# Side-chain replacements in a nanobody directed at a DUF6881 protein

The target was a DUF6881 domain-containing protein from Paraburkholderia.

Target sequence: MRVSDKPGKADGEQKMDEAFQPIYIDVAWTHDFEAEPIRLVSQLDNQRYEVRKLEFFRDGRVGYADGLKSAMGTQLGELPVPPLIEINSDAQFDARIIESTLFNQLWSKHAFGPEA

Starting nanobody binder, numbered sequentially along the chain: QVQLQESGGGLVQPGGSLRLSCAASGRTFNILSMSWFRQAPGKEREFVATAQTYSDSTFYADSVQGRFTVSRDNAKNTVYLQMNSLKPEDTAVYYCAILESLRYLDLYRYWGQGTQVTVSS

Co-folded model of the target and the binder:
């Protein structure tokens, strides 16, 4: 586990961070593992930390997390997400930027549905 | 707590071949993929090839497709990189790395110290 020291002034930095536009990414992961997601869809803050996340599994399960609620063992990462060019340099992955509207549609469908 | 040991690097003529090995030891039960990266002087580290654990799936960077073959021996927790038709552009330090989980998108946490490959006439 990499230990990451948190910034000292969380409240002030959080307010300034919330003034920036979030980034939304969609990462496809090609593999044959049963217990790992095949697609990860994340909302990132301006420091590239995940603030909401969906994980899609081969069998159709969908996990989610937003720091308050979670399902299917999904958890928000504690380290910044690497730049897309770094993710995409590894041929197992195919990452792209998506629009907030697509993210919110997926989130509504899977994270707050009656059977989430 | 995973240790990675690369070997097999050296000096070779253009068109030649080398076989790299990387053995993982220590806490190895969660390895999902074993991968090769390389870094030439003054350049960013770049992906070369991956062998996924307990499957036949392999992945390659475009620049090495058809020339390099990655394989692994799961019983020995060892990944191999067979490098054929080597070019001067392949000169780099080659690193082995393992992927344990994508849960935190921190990708590769454990890396070997690297082995030098030099392709020169």
């Amino acid at each position: 586990m990499r230990v990451s020291d948190k910034p000292g002034k969380a409240d002030g930095e959080q307010k300034m961070d919330e003034a920036f536009q979030p980034i939304y990414i969609d990462v496809a992961w090609t593999h044959d593992f049963e217990a790992e997601p095949i697609r990860l869809v994340s909302q990132l803050d301006n420091q590239r930390y995940e603030v909401r996340k969906l994980e899609f599994f081969r069998d159709g399960r969908v996990g989610y997390a937003d720091g308050l609620k979670s399902a299917m063992g999904t958890q928000l990462g504690e380290l910044p997400v690497p730049p897309l060019i770094e993710i995409n340099s590894d041929a197992q992955f195919d990452a792209r930027i998506i629009e907030s509207t697509l993210f919110n549609q997926l989130w509504s469908k899977h994270a707050f549905g009656p059977e989430a | 707590q995973v240790q990675l040991q690369e070997s097999g690097g050296g000096l070779v003529q253009p068109g030649g071949s080398l076989r790299l090995s990387c053995a993982a030891s220590g806490r190895t039960f969660n390895i999902l993929s074993m991968s090769w990266f390389r870094q030439a002087p003054g350049k960013e580290r770049e992906f070369v090839a991956t062998a996924q654990t307990y499957s036949d799936s392999t992945f390659y960077a475009d620049s090495v497709q058809g020339r390099f073959t990655v394989s692994r021996d799961n019983a020995k927790n060892t990944v191999y990189l067979q490098m054929n038709s080597l070019k001067p552009e392949d000169t780099a330090v080659y690193y082995c790395a393992i992927l344990e989980s994508l849960r935190y998108l921190d990708l590769y946490r454990y890396w070997g110290q690297g082995t030098q490959v030099t392709v020169s006439s």

All structures and outcomes described here were computed, and none rests on a measured affinity.

## CDR2 and neighbouring positions

The Q52→D change in the binder's CDR2 was predicted to hurt binding. Q52 had hydrogen-bonded to the target's Q92 and T30 backbone while resting against H31 and F33. The mutant could not be placed reliably, but aspartate is shorter, donates no hydrogen bond and would bring negative charge near the target's D32.

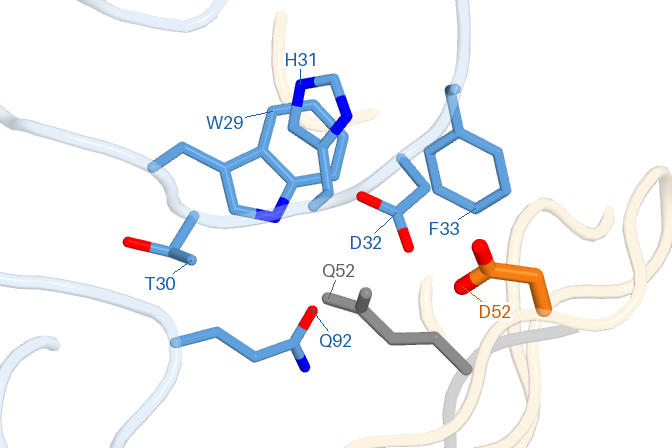
Q52→D beside target residues W29–F33 and Q92, with the old side chain gray, the new one orange and the target's residues blue. Throughout, dashed lines are the polar contacts of just the one model drawn; the text goes by what most predictions agree on, which may be fewer bonds.

Binding after T50→Q + T53→V, both in CDR2, was computed to be weaker. T50 had lain against the target's Q92, and T53 had only grazed its F33. The mutant's placement was uncertain, so neither replacement could be singled out.

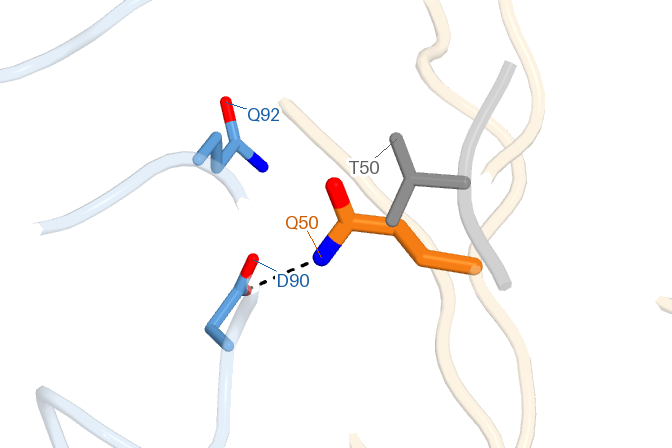
T50→Q with target residues D90 and Q92.

With S57→K in CDR2, the binder's modelled hold on the target tightened. Serine had offered one hydrogen bond to the target's D32. Lysine formed a salt bridge with that aspartate and lay along T30, H31 and D32, suggesting that both its charge and its length suited this loop. The mutant became the incumbent, the design against which further changes were judged.

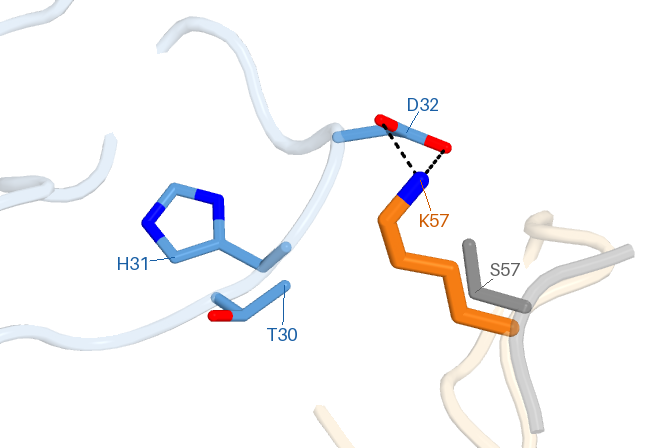
S57→K with target residues T30, H31 and D32.

For Q52→E, the prediction was weaker binding than the incumbent's. Glutamate still touched the target's H31 and F33, but traded the hydrogen bonds to T30 and Q92 for one to the D32 backbone, placing like charges close together. D32 also lost its bonds to the binder's S55 and K57. Since glutamate matches glutamine in length, charge and hydrogen bonding were the likely causes.

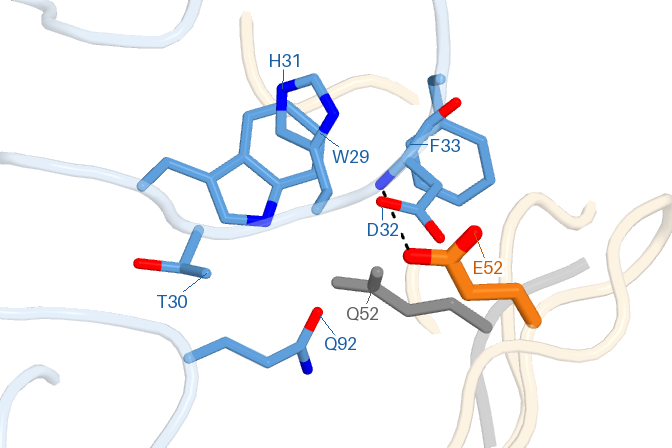
Q52→E with target residues W29–F33 and Q92.

There was reason to expect that T50→R + Y104→V, in CDR2 and CDR3 respectively, would weaken binding. Both original residues had made only marginal contact in the incumbent. R50 formed a salt bridge with the target's D90, and V104 met its W29 and F93, but the whole binder shifted. Despite further gains at the target's E78 and L79, binder Q52 lost T30 and H31, and framework residue F47 lost S89. These losses may have outweighed the new contacts.

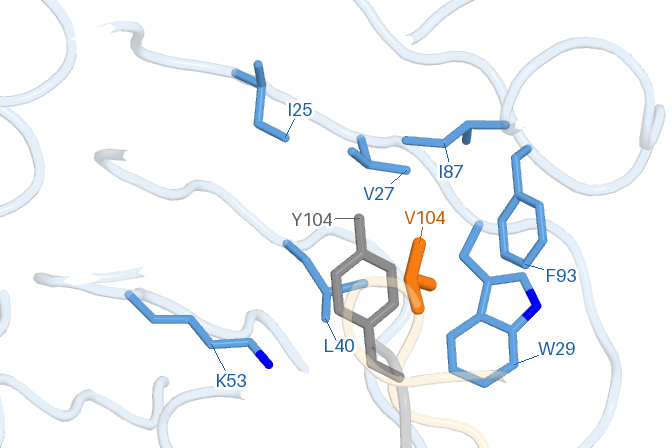
Y104→V with target residues I25, V27, W29, L40, K53, I87 and F93.

Edited by Q52→N + S55→R in CDR2, the binder was predicted to bind far less strongly. The pair replaced two hydrogen-bonding residues, S55 having been a partner of the target's D32. Asparagine may have been too short to bridge the target's T30 and Q92, but no dependable arrangement emerged, and arginine's share was unknown.

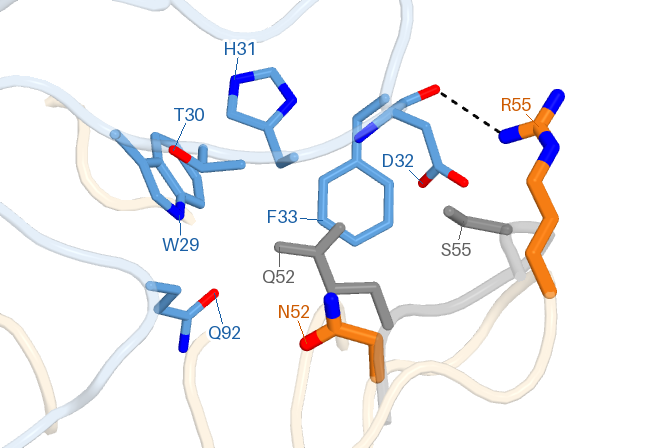
Q52→N + S55→R with target residues W29–F33 and Q92.

The Q52→Y change was predicted to hurt binding severely. The complex again could not be modelled with confidence. A bulky ring plausibly could not reproduce the amide's hydrogen bonds to the target's T30 and Q92.

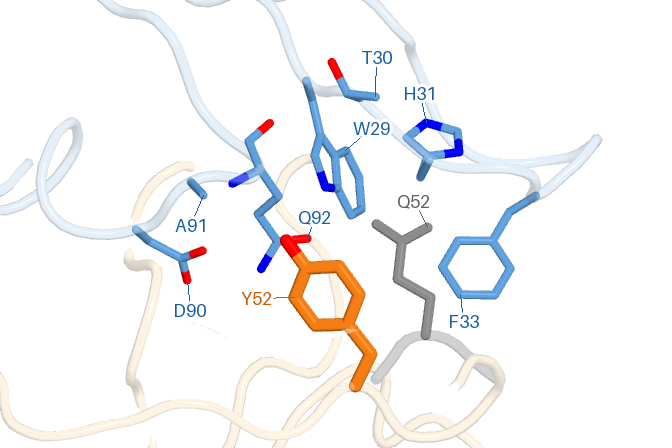
Q52→Y with target residues W29, T30, H31, F33 and D90–Q92.

## Aromatic surfaces facing CDR3 and CDR2

Binding after L102→F in CDR3 was computed to be stronger. Leucine had touched the target's W29 and L40 in the starting design, but in the incumbent it merely brushed E36. Phenylalanine settled against target residues V27, W29, L40, I87 and F93, a hydrophobic patch that a large ring probably filled better. The replacement was carried forward.

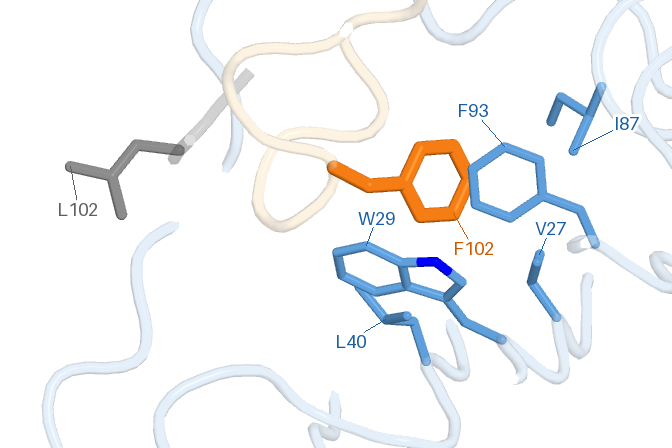
L102→F with target residues V27, W29, L40, I87 and F93, the old binder superimposed on the new pose.

With Y54→M in CDR2, the modelled hold was about the same. Tyrosine had lacked a steady partner, whereas methionine reached the target's F33. Binder S55 gained contact with the target's D32, while binder L105 lost E50. The exchange brought no clear advantage, and Y54 was retained.

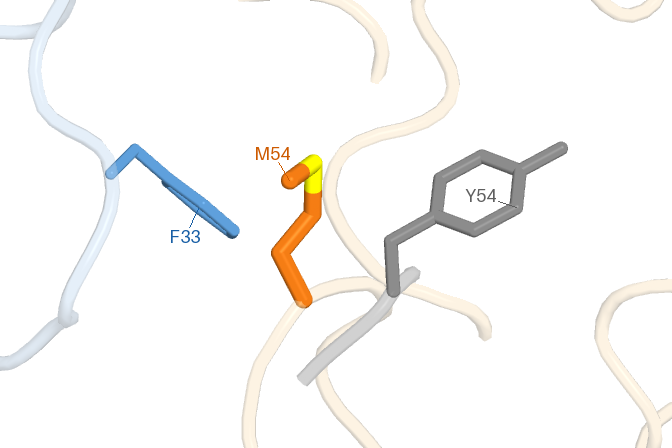
Y54→M with target residue F33.

## CDR3 and the target's Q75–P82 loop

For Y104→K + L105→F, the prediction was stronger binding. Lysine preserved the tyrosine's hydrogen bond to the target's Q75 and its contact with G77, and added a salt bridge with E78. Phenylalanine kept the leucine's contacts with target E50 and V81 and extended to I25, V27 and L40. Either charge pairing or greater hydrophobic burial could have contributed, and both replacements entered the incumbent.

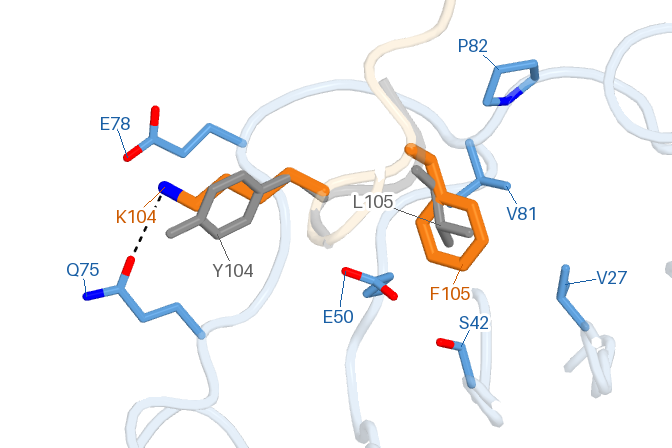
Y104→K + L105→F with target residues V27, S42, E50, Q75, E78, V81 and P82.

There was reason to expect that D106→F + L107→R would strengthen binding. D106 had made no persistent contact, whereas F106 lay against the target's E50, G77 and L79–P82, a largely nonpolar stretch suited to a ring. R107 gave up the leucine's contacts with target P82, E86, I87 and F93, instead touching L79 and hydrogen-bonding to the P80 backbone. Nearby, binder F105 now rested on the target's E78 and L79, and K104 paired backbone to backbone with E78, although binder T50 lost a hydrogen bond to D90. The pair was kept.

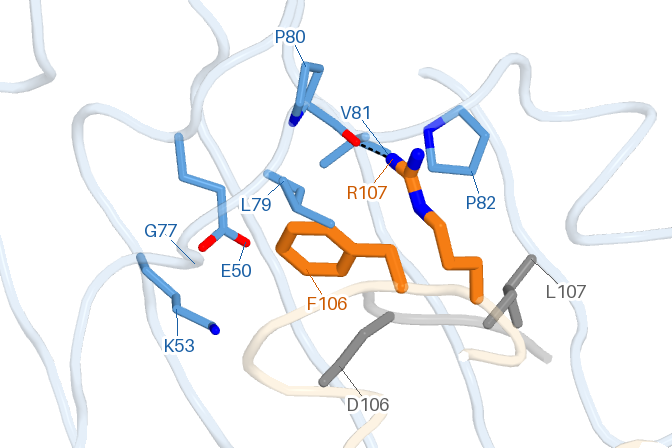
D106→F + L107→R with target residues E50, K53, G77 and L79–P82.

Edited by F105→G, the binder was predicted to bind far less strongly. In place of the ring's contacts with the target's E78 and L79, glycine only skimmed K53 and G77. The binder's F106 also lost target E50, G77 and L79, which suggested that the side chain at 105, or the stiffer backbone that came with it, helped position its neighbour.

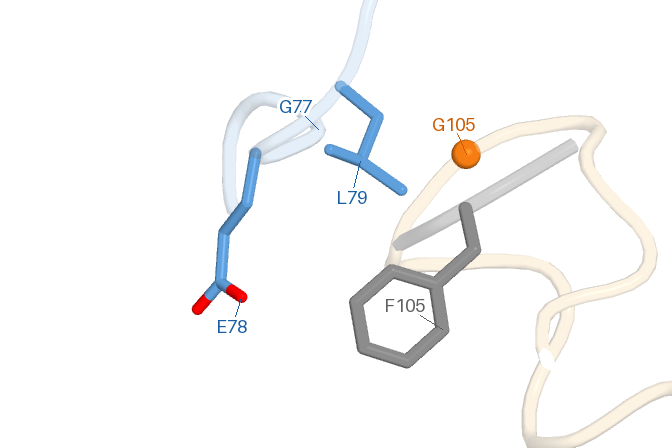
F105→G with target residues G77, E78 and L79.

The F105→L + F106→P change was predicted to hurt binding. L105 retained only the target's L79, and P106 only V81 and P82. Binder K104 lost both its backbone bond and its salt bridge to the target's E78. Smaller side chains and proline's backbone constraint were both plausible causes.

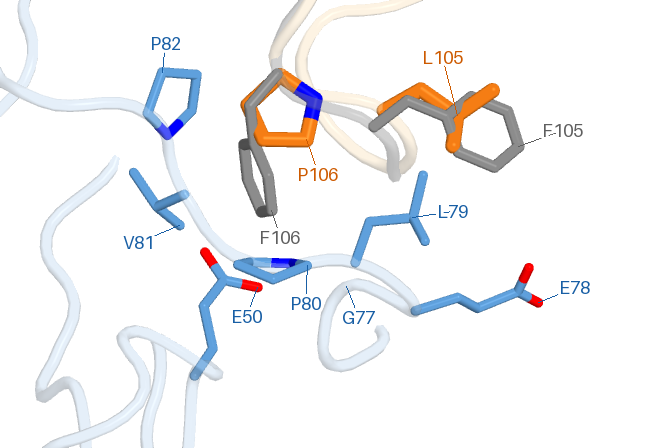
F105→L + F106→P with target residues E50 and G77–P82.

## Positions across the three CDRs

Binding after Q52→V + Y54→F in CDR2 was computed to be far weaker. Valine touched only the target's F33 and could not replace glutamine's hydrogen bonds, while position 54 remained without a stable partner. Binder K104 also lost its salt bridge to the target's E78. The earlier mutants made position 52 the likelier cause, although this pair did not isolate it.

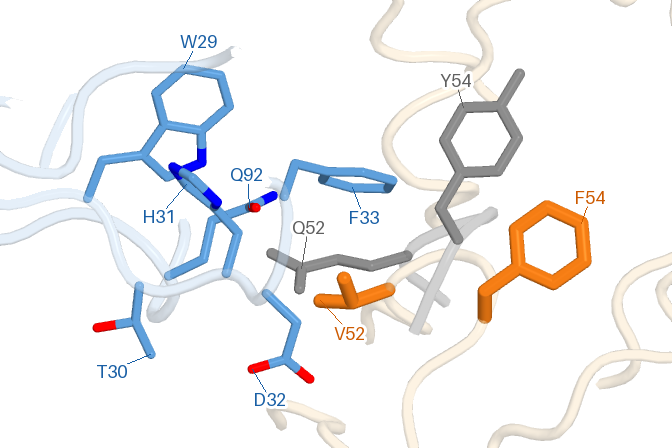
Q52→V + Y54→F with target residues W29–F33 and Q92.

With F106→L in CDR3, the modelled hold loosened. Leucine kept the target's E50 and V81 but not G77, L79, P80 or P82, and binder F105 lost contact with E78. Small gains by the binder's R103 and R107 apparently did not compensate. This single replacement suggested that the ring's breadth mattered beyond hydrophobicity alone.

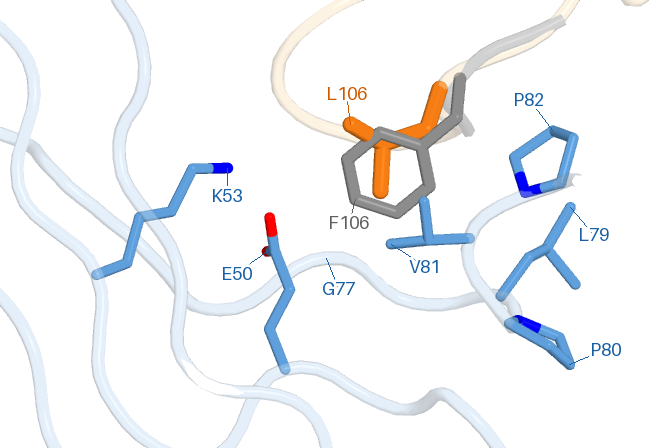
F106→L with target residues E50, K53, G77 and L79–P82.

For L32→Y + F59→Y, in CDR1 and CDR2 respectively, the prediction was weaker binding. Y32 preserved the leucine's contacts with the target's W29, F33 and E36 and added a hydrogen bond to E36. Y59 kept target A91 and Q92 but lost T30, and binder K57 lost T30 and H31. Reduced contact with that loop may have outweighed the added bond.

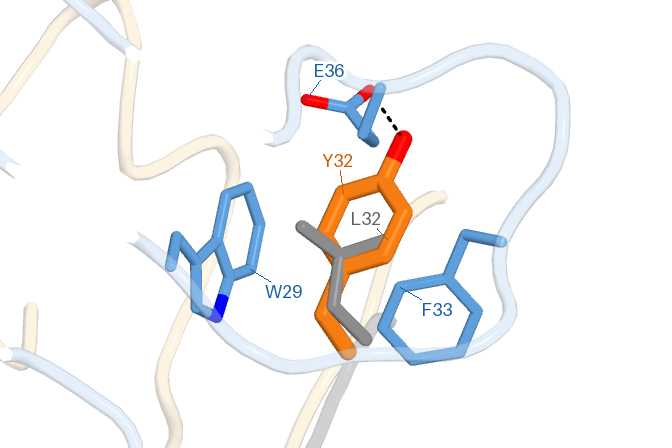
L32→Y with target residues W29, F33 and E36.

## The interface as a whole

The best design carried S57→K + L102→F + Y104→K + L105→F + D106→F + L107→R. Its interface was modelled with confidence, and it was predicted to bind far more strongly than the starting nanobody.

Final sequence: QVQLQESGGGLVQPGGSLRLSCAASGRTFNILSMSWFRQAPGKEREFVATAQTYSDKTFYADSVQGRFTVSRDNAKNTVYLQMNSLKPEDTAVYYCAILESFRKFFRYRYWGQGTQVTVSS

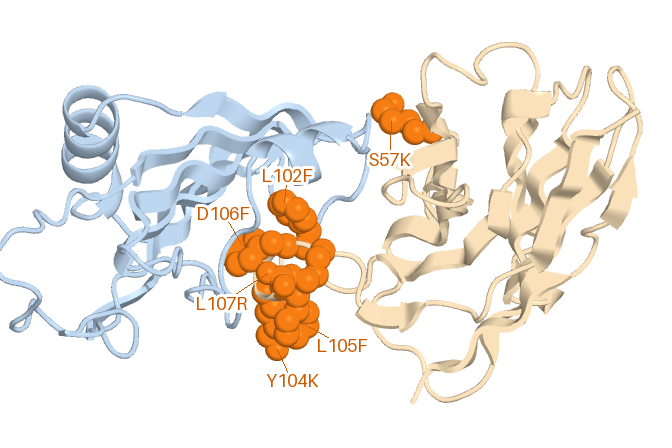
The final complex, with the target pale blue, the binder pale orange and the side chains that differ from the start as orange spheres.

The predictions favored three features in a binder for this target. The first was glutamine at 52, whose long, neutral amide linked the target's T30 backbone and Q92. The second was phenylalanine in CDR3: at 102 against the target's hydrophobic patch around W29, and at 105 and 106 along its G77–P82 stretch. The third was positive charge facing the target's acidic residues, with K57 at D32 and K104 at E78, although K104 was only tested with a second replacement. Binder L32, F47, F59, L99, R103, R107 and Y108 completed the modelled interface.

The predictions argued against acidic, shorter or bulkier residues at 52 and against smaller side chains at 105 and 106. They also disfavored combinations that gained a salt bridge or hydrogen bond while drawing CDR2 away from the target's T30 and H31.